# Variants of a minibinder against a head-tail adaptor protein

The target was the head-tail adaptor protein from Phyllobacteriaceae.

Target sequence: MAREPVDPGRLRTQFALQQLSAAPDAHGGFTEVWTHVAFVWGVVEATGPSEPVRAGDAEPVIARTIVLRADPRVQPAMRLIAGTERFIVGTVHDPDMTGRFLECRVETEVPA

Starting binder: HLSRRERLRRAVRAGAAALSRKAGGVFKPDVRTMTRNRAQSYLLIFQKHGVVRESRELERAIAQ

Structure prediction before any mutation:
Amino acid sequence: MAREPVDPGRLRTQFALQQLSAAPDAHGGFTEVWTHVAFVWGVVEATGPSEPVRAGDAEPVIARTIVLRADPRVQPAMRLIAGTERFIVGTVHDPDMTGRFLECRVETEVPA
Amino acid sequence: HLSRRERLRRAVRAGAAALSRKAGGVFKPDVRTMTRNRAQSYLLIFQKHGVVRESRELERAIAQ
């Protein structure tokens, strides 16, 4: 990976940051719901083609990298939404150790 | 043997059952599209609801 500085002027995509929750339903049980946490600014990188990975019954995924302005609310397992695209966060790390940015390895959700 | 997807499904279902017993209501996760990242989302839910044993099992399945 090149160690180029992150250019904050390129972080122009707004993402809705969401967290999966078990919410009460009308029947005394629970349903899964993605709860809005915050809006965060960033950019989707790594737009090249990815081969679907097959490991027995594994669902194919398309991996991406998203760079965000640093925000302590961003954690693995959350969802980032940009327009019609939905990304599930896998890993989060500081790409240049300055505390200004987060680099997220994410997967694109395939519609059911 | 079980695939990674099936191990994750099994662990998520077990955690959901434990959560249901603890909370007194049914939680049925959608496990049809189970990936490592989705399983991580459920792990966070189970941990927040104090589902300890099944959370450790799911954690192991995610690490495999």
């Amino acid at each position: 990976m090149a160690r180029e500085p992150v250019d904050p002027g390129r972080l122009r995509t707004q993402f809705a940051l969401q967290q999966l929750s078990a919410a009460p339903d009308a029947h005394g049980g629970f349903t899964e719901v993605w709860t809005h946490v915050a809006f965060v600014w960033g950019v989707v990188e790594a737009t090249g083609p990815s081969e679907p990975v097959r490991a027995g019954d594994a669902e194919p995924v398309i991996a991406r990298t998203i760079v965000l302005r640093a925000d302590p609310r961003v954690q693995p397992a959350m969802r980032l939404i940009a327009g019609t695209e939905r990304f599930i966060v896998g890993t989060v790390h500081d790409p240049d150790m300055t505390g200004r940015f987060l680099e997220c390895r994410v997967e694109t959700e395939v519609p059911a | 043997h079980l695939s990674r997807r099936e191990r994750l499904r099994r662990a998520v279902r077990a955690g959901a059952a434990a959560l249901s017993r603890k909370a007194g209501g049914v939680f049925k996760p959608d496990v049809r599209t189970m990936t490592r990242n989705r399983a991580q989302s459920y792990l966070l839910i189970f941990q927040k609801h104090g589902v300890v044993r099944e959370s450790r099992e799911l954690e192991r399945a995610i690490a495999q």

All structures were computed, and every statement about binding was inferred from them rather than measured.

1. E6H + D30E gave a poorer predicted binder than the starting sequence, which served as the first reference. In the binder, Glu6 in helix 1 had made no lasting contact, and Asp30 in the loop after that helix had only grazed target Glu32. The variant could not be placed reliably on the target, which such marginal contacts did not explain.

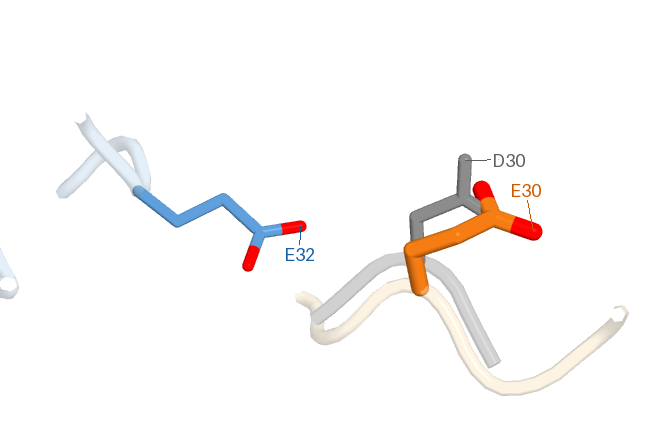
D30E beside target Glu32, with the old side chain in gray, the new one in orange and the target in blue. Each close-up shows one of several predicted models, with close polar atoms joined by dashes; some don't hold up in repeat predictions, and the text doesn't count them.

2. P29K + N37V was predicted to be damaging. Binder Asn37, in helix 2, had hydrogen-bonded to the backbone of target Ile88 and rested against target Ile88, Val89 and Glu107. No convincing complex emerged. A valine side chain cannot make that bond, but losing the loop proline near target Glu32 may also have mattered.

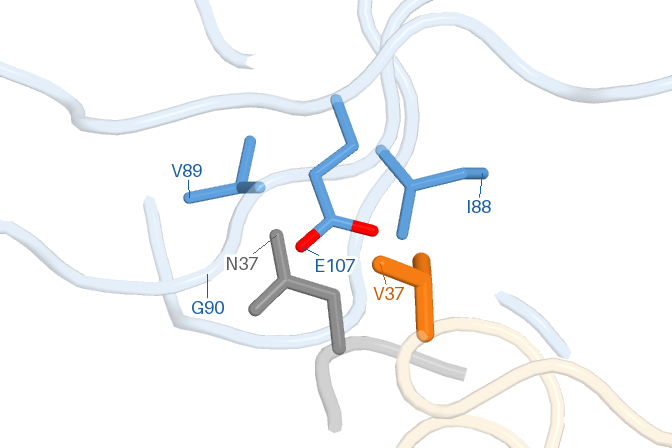
N37V with target Ile88, Val89, Gly90 and Glu107.

3. With F27T + D30H, the design was expected to be a weaker binder. Phe27 in the binder loop had lain across target Ala22, Phe30, Thr31 and Glu32, whereas binder Asp30 was peripheral. Threonine is probably too small to cover that surface, although the binding mode was uncertain and neither substitution was tried alone.

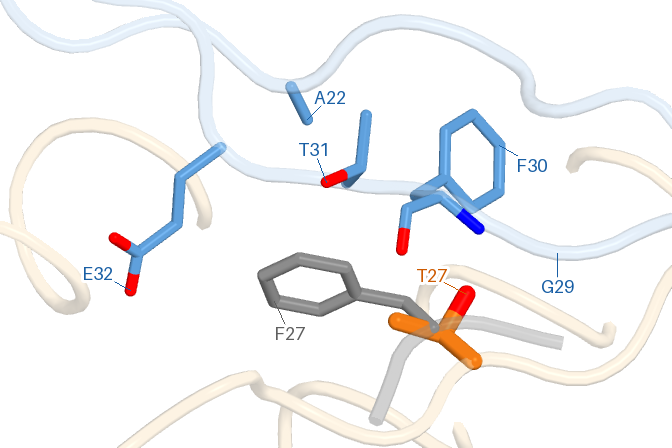
F27T with target Ala22, Phe30, Thr31 and Glu32.

4. S3Y + V26F made a poorer predicted binder. Binder Ser3 had only brushed target Asp57, while binder Val26, in the loop, had shared a main-chain hydrogen bond with target Phe30. That bond needs no particular side chain, but a bulky ring might have disturbed the loop presenting it. There was no dependable model of the complex in which to check.

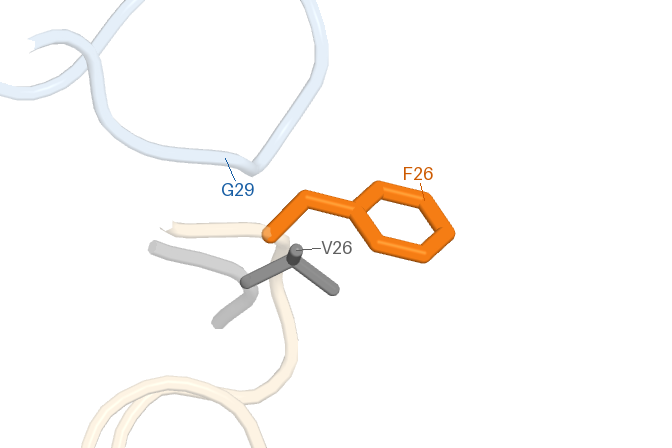
V26F near target Gly29.

5. G24E + N37M was predicted to be damaging, and the binder found no well-defined position. Its Gly24 had sat at the start of the loop, just within reach of target Gly28. Glutamate would restrict the backbone there, and methionine lacks the amide that had bonded to target Ile88, so either could have been responsible.

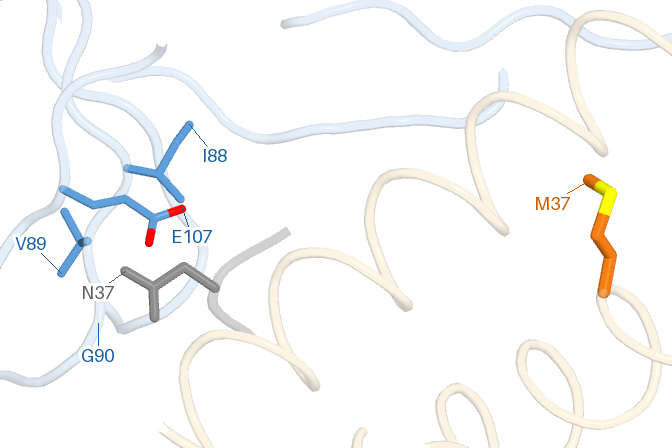
N37M laid onto the reference pose, with target Ile88, Val89, Gly90 and Glu107.

6. G25W + Y42H was predicted to be tolerated, with no clear gain, so the reference was kept. In helix 2, binder His42 did what the tyrosine had done, lying against target Leu20 and hydrogen-bonding to target Glu32. In the loop, Trp25 leaned on target Phe30, which the glycine had hardly reached, while binder Ala23 lost its contact with that residue. Binder Arg5 and Leu44 gained packing against target Glu59 and Ala77, respectively.

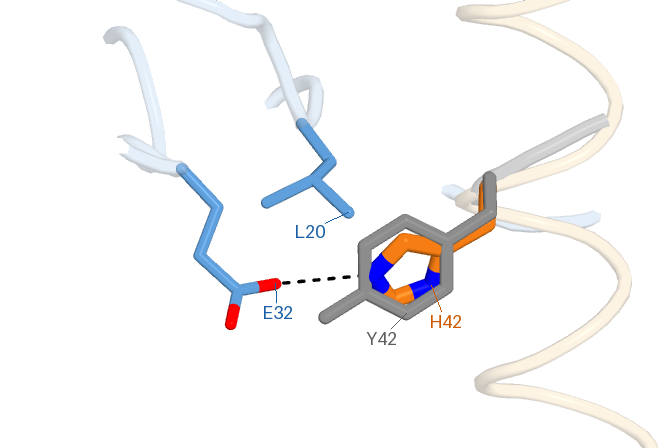
Y42H with target Leu20 and Glu32.

7. The design carrying P29K + K48L was expected to be a weaker binder, and its placement was unresolved. Binder Lys48 in helix 2 had no regular partner, and binder Pro29 had only skimmed target Glu32, so direct contacts explained little. Since design 2 also carried P29K, the proline may have helped by stiffening the loop.

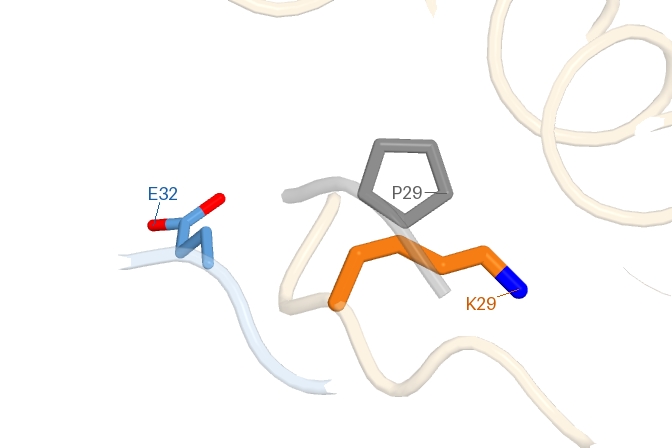
P29K beside target Glu32.

8. Combining V26F + N37V produced a poorer predicted binder with no reliable binding mode. Both substitutions had already appeared in less favored designs. Together they may have unsettled the loop's backbone pairing with target Phe30 while removing the side-chain bond to target Ile88.

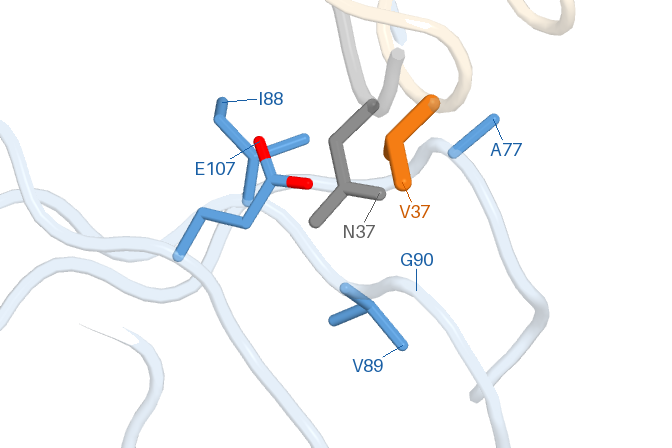
N37V with target Ala77, Ile88, Val89, Gly90 and Glu107.

9. G24T + T33N was predicted to be advantageous, and this design became the reference. In the binder loop, Thr24 stayed at the fringe of target Gly28, and Asn33 only brushed target Glu59 and Val110, where the threonine had packed against Glu59. Binder Leu44 settled onto target Ala77. The substituted residues' own contacts did not account for the gain; a shift in loop shape was one possibility.

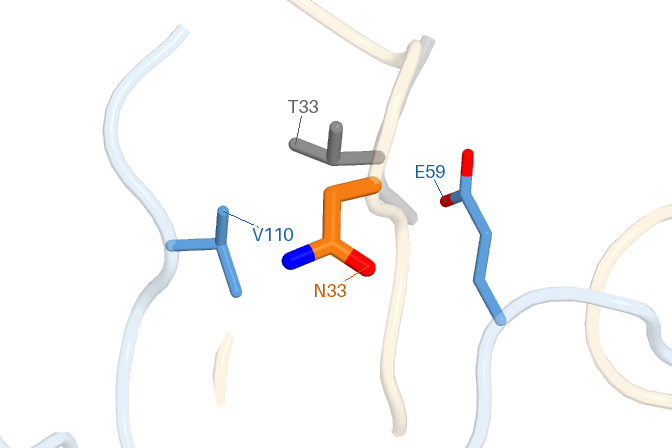
T33N with target Glu59 and Val110.

10. R36A + I45L yielded a better predicted binder, and both helix 2 substitutions were carried forward. Binder Leu45 kept isoleucine's contacts with target Leu20 and Ser21 and also reached Ala22, while binder Ala36 gave up a faint contact with target Glu107. Binder Thr35 now packed against Glu107, and binder Asn37 moved its hydrogen bond there from target Ile88. Target Glu32 lost its salt bridge to binder Arg38 and its packing with binder Tyr42. Leucine's fit and its preference for helices may have helped, but the substitutions were not separated.

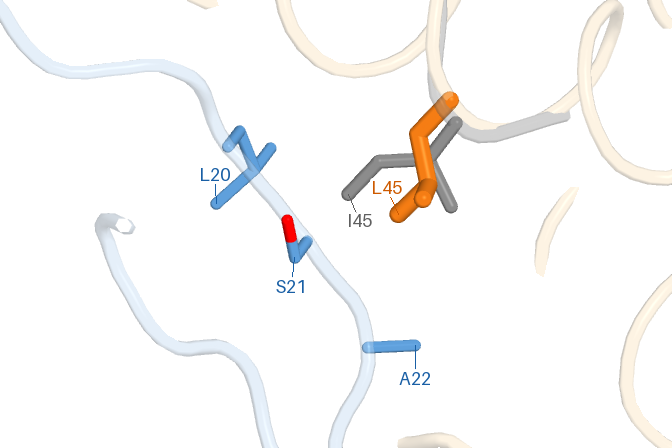
I45L with target Leu20, Ser21 and Ala22.

11. R32E + L45R was predicted to be severely damaging, leaving no trustworthy complex. Arginine put a long, charged side chain where leucine had fitted against the largely nonpolar stretch from target Leu20 to Ala22. Binder Arg32 in the loop had been close to target Glu59, so reversing its charge may have added repulsion.

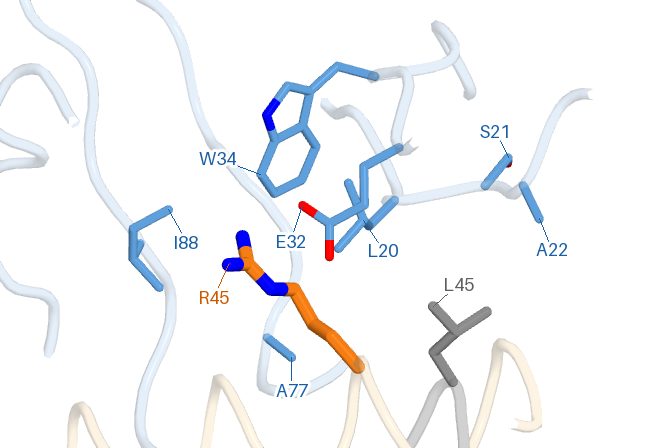
L45R with target Leu20, Ser21, Ala22 and nearby residues including Trp34.

12. N37Y + Y42H gave a much poorer predicted binder whose orientation was uncertain. In the reference, binder Asn37 and Tyr42 had hydrogen-bonded to target Glu107 and Glu32, respectively. Histidine at 42 had been tolerated in design 6, albeit in another background, so suspicion fell on Tyr37, probably too large for the space beside target Ile88.

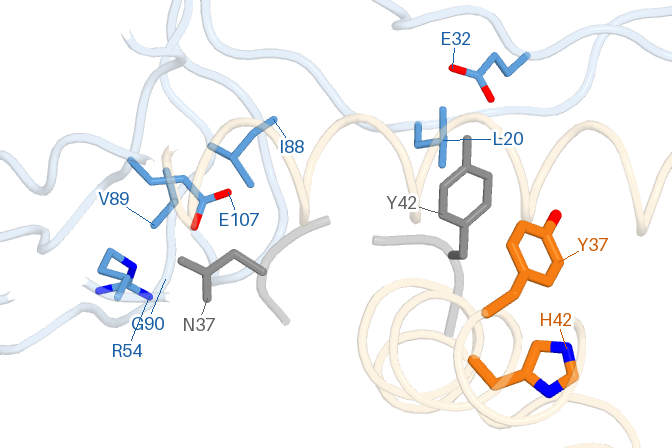
N37Y + Y42H laid onto the reference pose, with target residues including Leu20, Glu32, Ile88 and Glu107.

13. After G25N + L44E, the design was expected to be a far weaker binder and could not be positioned with confidence. Binder Gly25 had lightly touched target Gly28 to Phe30, and binder Leu44 had bordered target Gln19, Pro76 and Ala77. Position 25 had accepted tryptophan earlier, hinting that the charge at 44, beside a mostly nonpolar patch, was the greater problem.

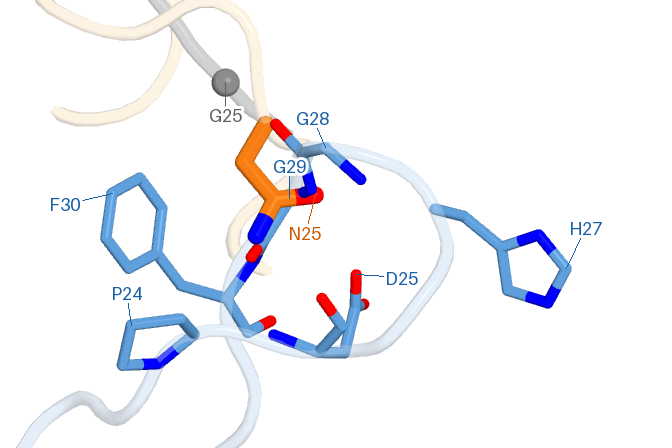
G25N laid onto the reference pose, with target residues including Gly28, Gly29 and Phe30.

14. R5M + N37H was predicted to be strongly damaging. Binder Arg5 in helix 1 had formed a salt bridge with target Glu59 and a backbone hydrogen bond to target Asp57; methionine merely rested on target Ala58. Binder His37 kept the packing on target Ile88 and the bond to Glu107, and added Gly90. The lost charge pair was the more visible cost, though the larger ring may also have fitted poorly.

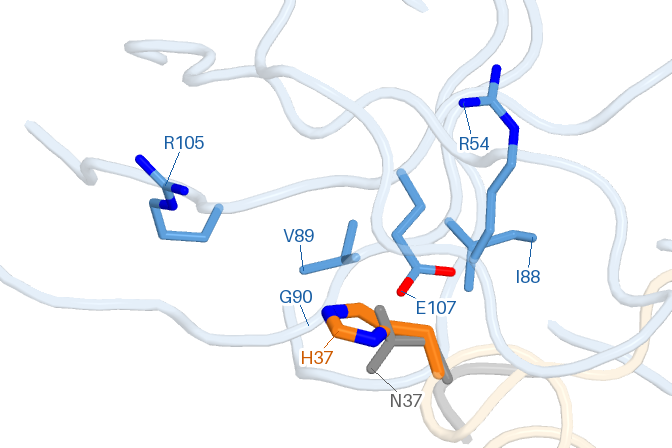
N37H with target residues including Ile88, Gly90 and Glu107.

15. With A36P + L44V, the design was expected to be a stronger binder and took over as the reference. The new residues touched the target only lightly, Pro36 at Glu107 and Val44 at Gln19 and Ala77. Binder Asn37 returned its hydrogen bond from target Glu107 to the Ile88 backbone, and binder Arg38 regained its salt bridge with target Glu32. Proline often suits the first turn of a helix and might have steadied helix 2, but the smaller valine could equally have let it reseat.

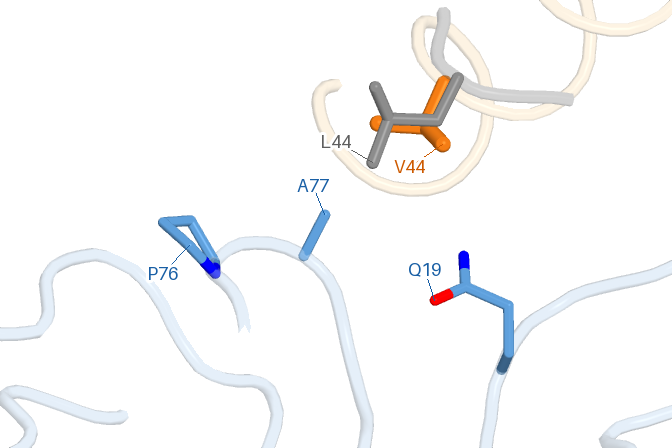
L44V with target Gln19, Pro76 and Ala77.

16. P29D + L45S made a far poorer predicted binder, with no settled pose. Serine is probably too short and polar to replace leucine against target Leu20, Ser21 and Ala22. Aspartate also removed the loop proline and may have brought a negative charge too near target Glu32.

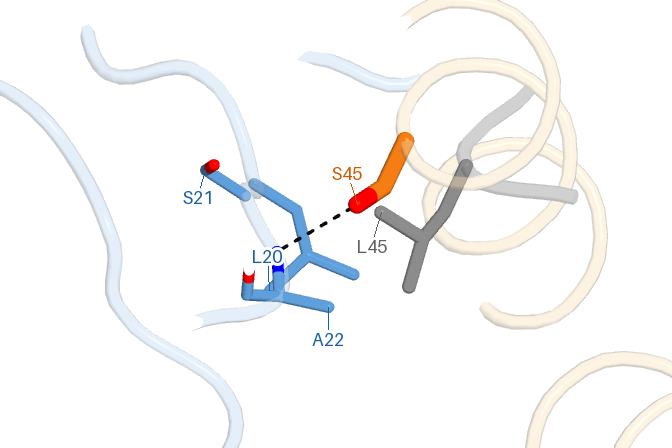
L45S with target Leu20, Ser21 and Ala22.

17. Y42N + L45Q was predicted to be highly damaging. Both original side chains had covered target Leu20, and the tyrosine had also packed against and hydrogen-bonded to target Glu32. The variant gave no credible complex, plausibly because polar amides could not supply the same hydrophobic surface.

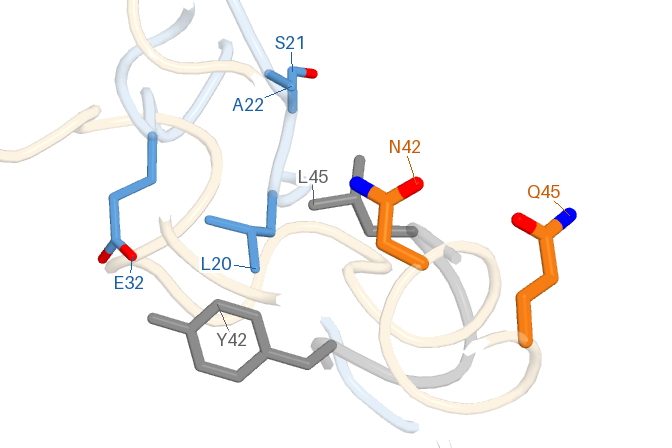
Y42N + L45Q laid onto the reference pose, with target Leu20, Ser21, Ala22 and Glu32.

18. The N37A + I62L design was expected to be a much weaker binder. Binder Ala37 still lay against target Ile88 and Glu107 but made no bond to the Ile88 backbone, and new packing of binder Val44 on target Ala77 did not compensate. Position 62 in helix 3 had no steady target contact either way. The missing amide was the likelier cause, though an effect on the binder's fold remained possible.

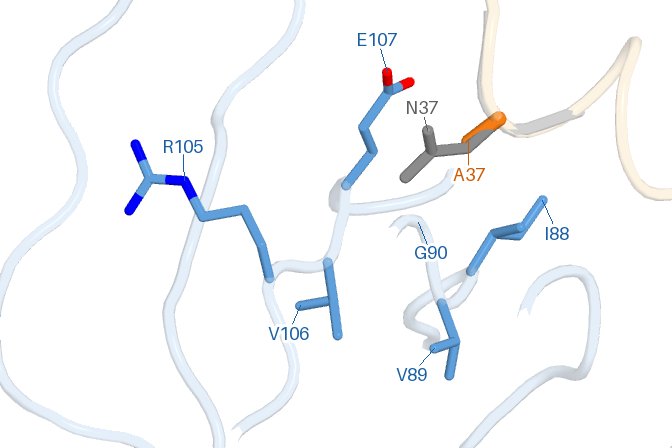
N37A with target residues including Ile88, Val89 and Glu107.

19. V26A + N37A gave a poorer predicted binder. Binder Ala26 preserved the main-chain bond with target Phe30, whereas Ala37 again lost the bond to target Ile88. Binder Arg38 also lost its salt bridge with target Glu32, while binder Arg5 gained one with target Asp57, which perhaps made the setback milder than in design 18.

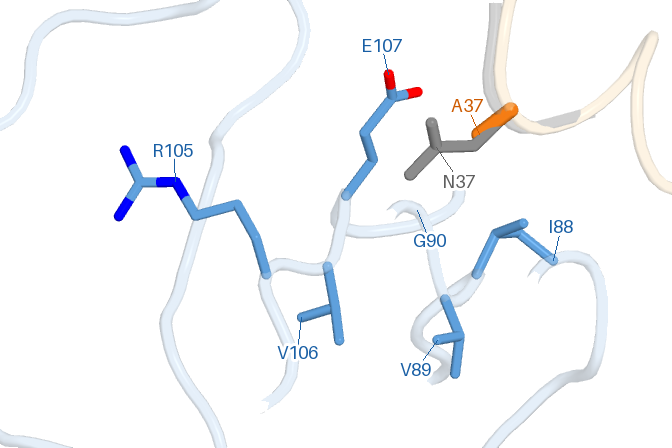
N37A with target Ile88 to Gly90 and Arg105 to Glu107.

Design 15 was the best of the series, carrying G24T + T33N + R36P + L44V + I45L relative to the start. It was a far better predicted binder than the starting sequence, and its interface was modelled with confidence.

Final binder: HLSRRERLRRAVRAGAAALSRKATGVFKPDVRNMTPNRAQSYLVLFQKHGVVRESRELERAIAQ

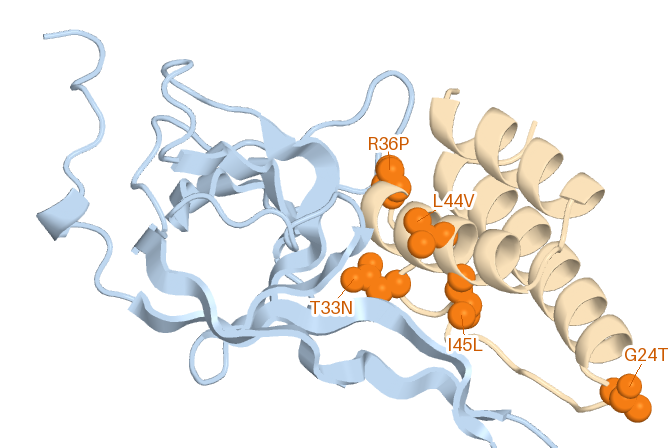
The final complex, with the target in pale blue, the binder in pale orange and side chains that differ from the start as orange spheres.

The predictions favored a binder that laid helix 2 against the target's strands, with hydrophobic cover around target Leu20. Leucine suited binder position 45, and position 42 suited a ring able to hydrogen-bond to target Glu32, either tyrosine or, in one design, histidine. Nearby, binder Gln40 packed against target Ala77, and binder Ser41 bonded to its backbone. At 37 the preference was for compact, polar asparagine, which could reach the target's Ile88 backbone or Glu107. Every design replacing it fared worse, although each carried a second substitution.

In the binder loop, the favored arrangement had aromatic Phe27 spread over target Ala22 and Phe30 to Glu32, the backbone of residue 26 paired with target Phe30, and Thr35 bonded to target Glu107. Binder arginines met the acidic residues, Arg5 at target Glu59 and Arg38 at target Glu32 and Glu109. Lightly contacting binder positions 24, 33, 36 and 44 left room for tuning. With the caveat that substitutions always came in pairs, the predictions argued against polar or charged residues at 45, acids at 32 or 44, a bulky ring at 26, a small residue at 27, and the loss of Arg5, Pro29 or Asn37.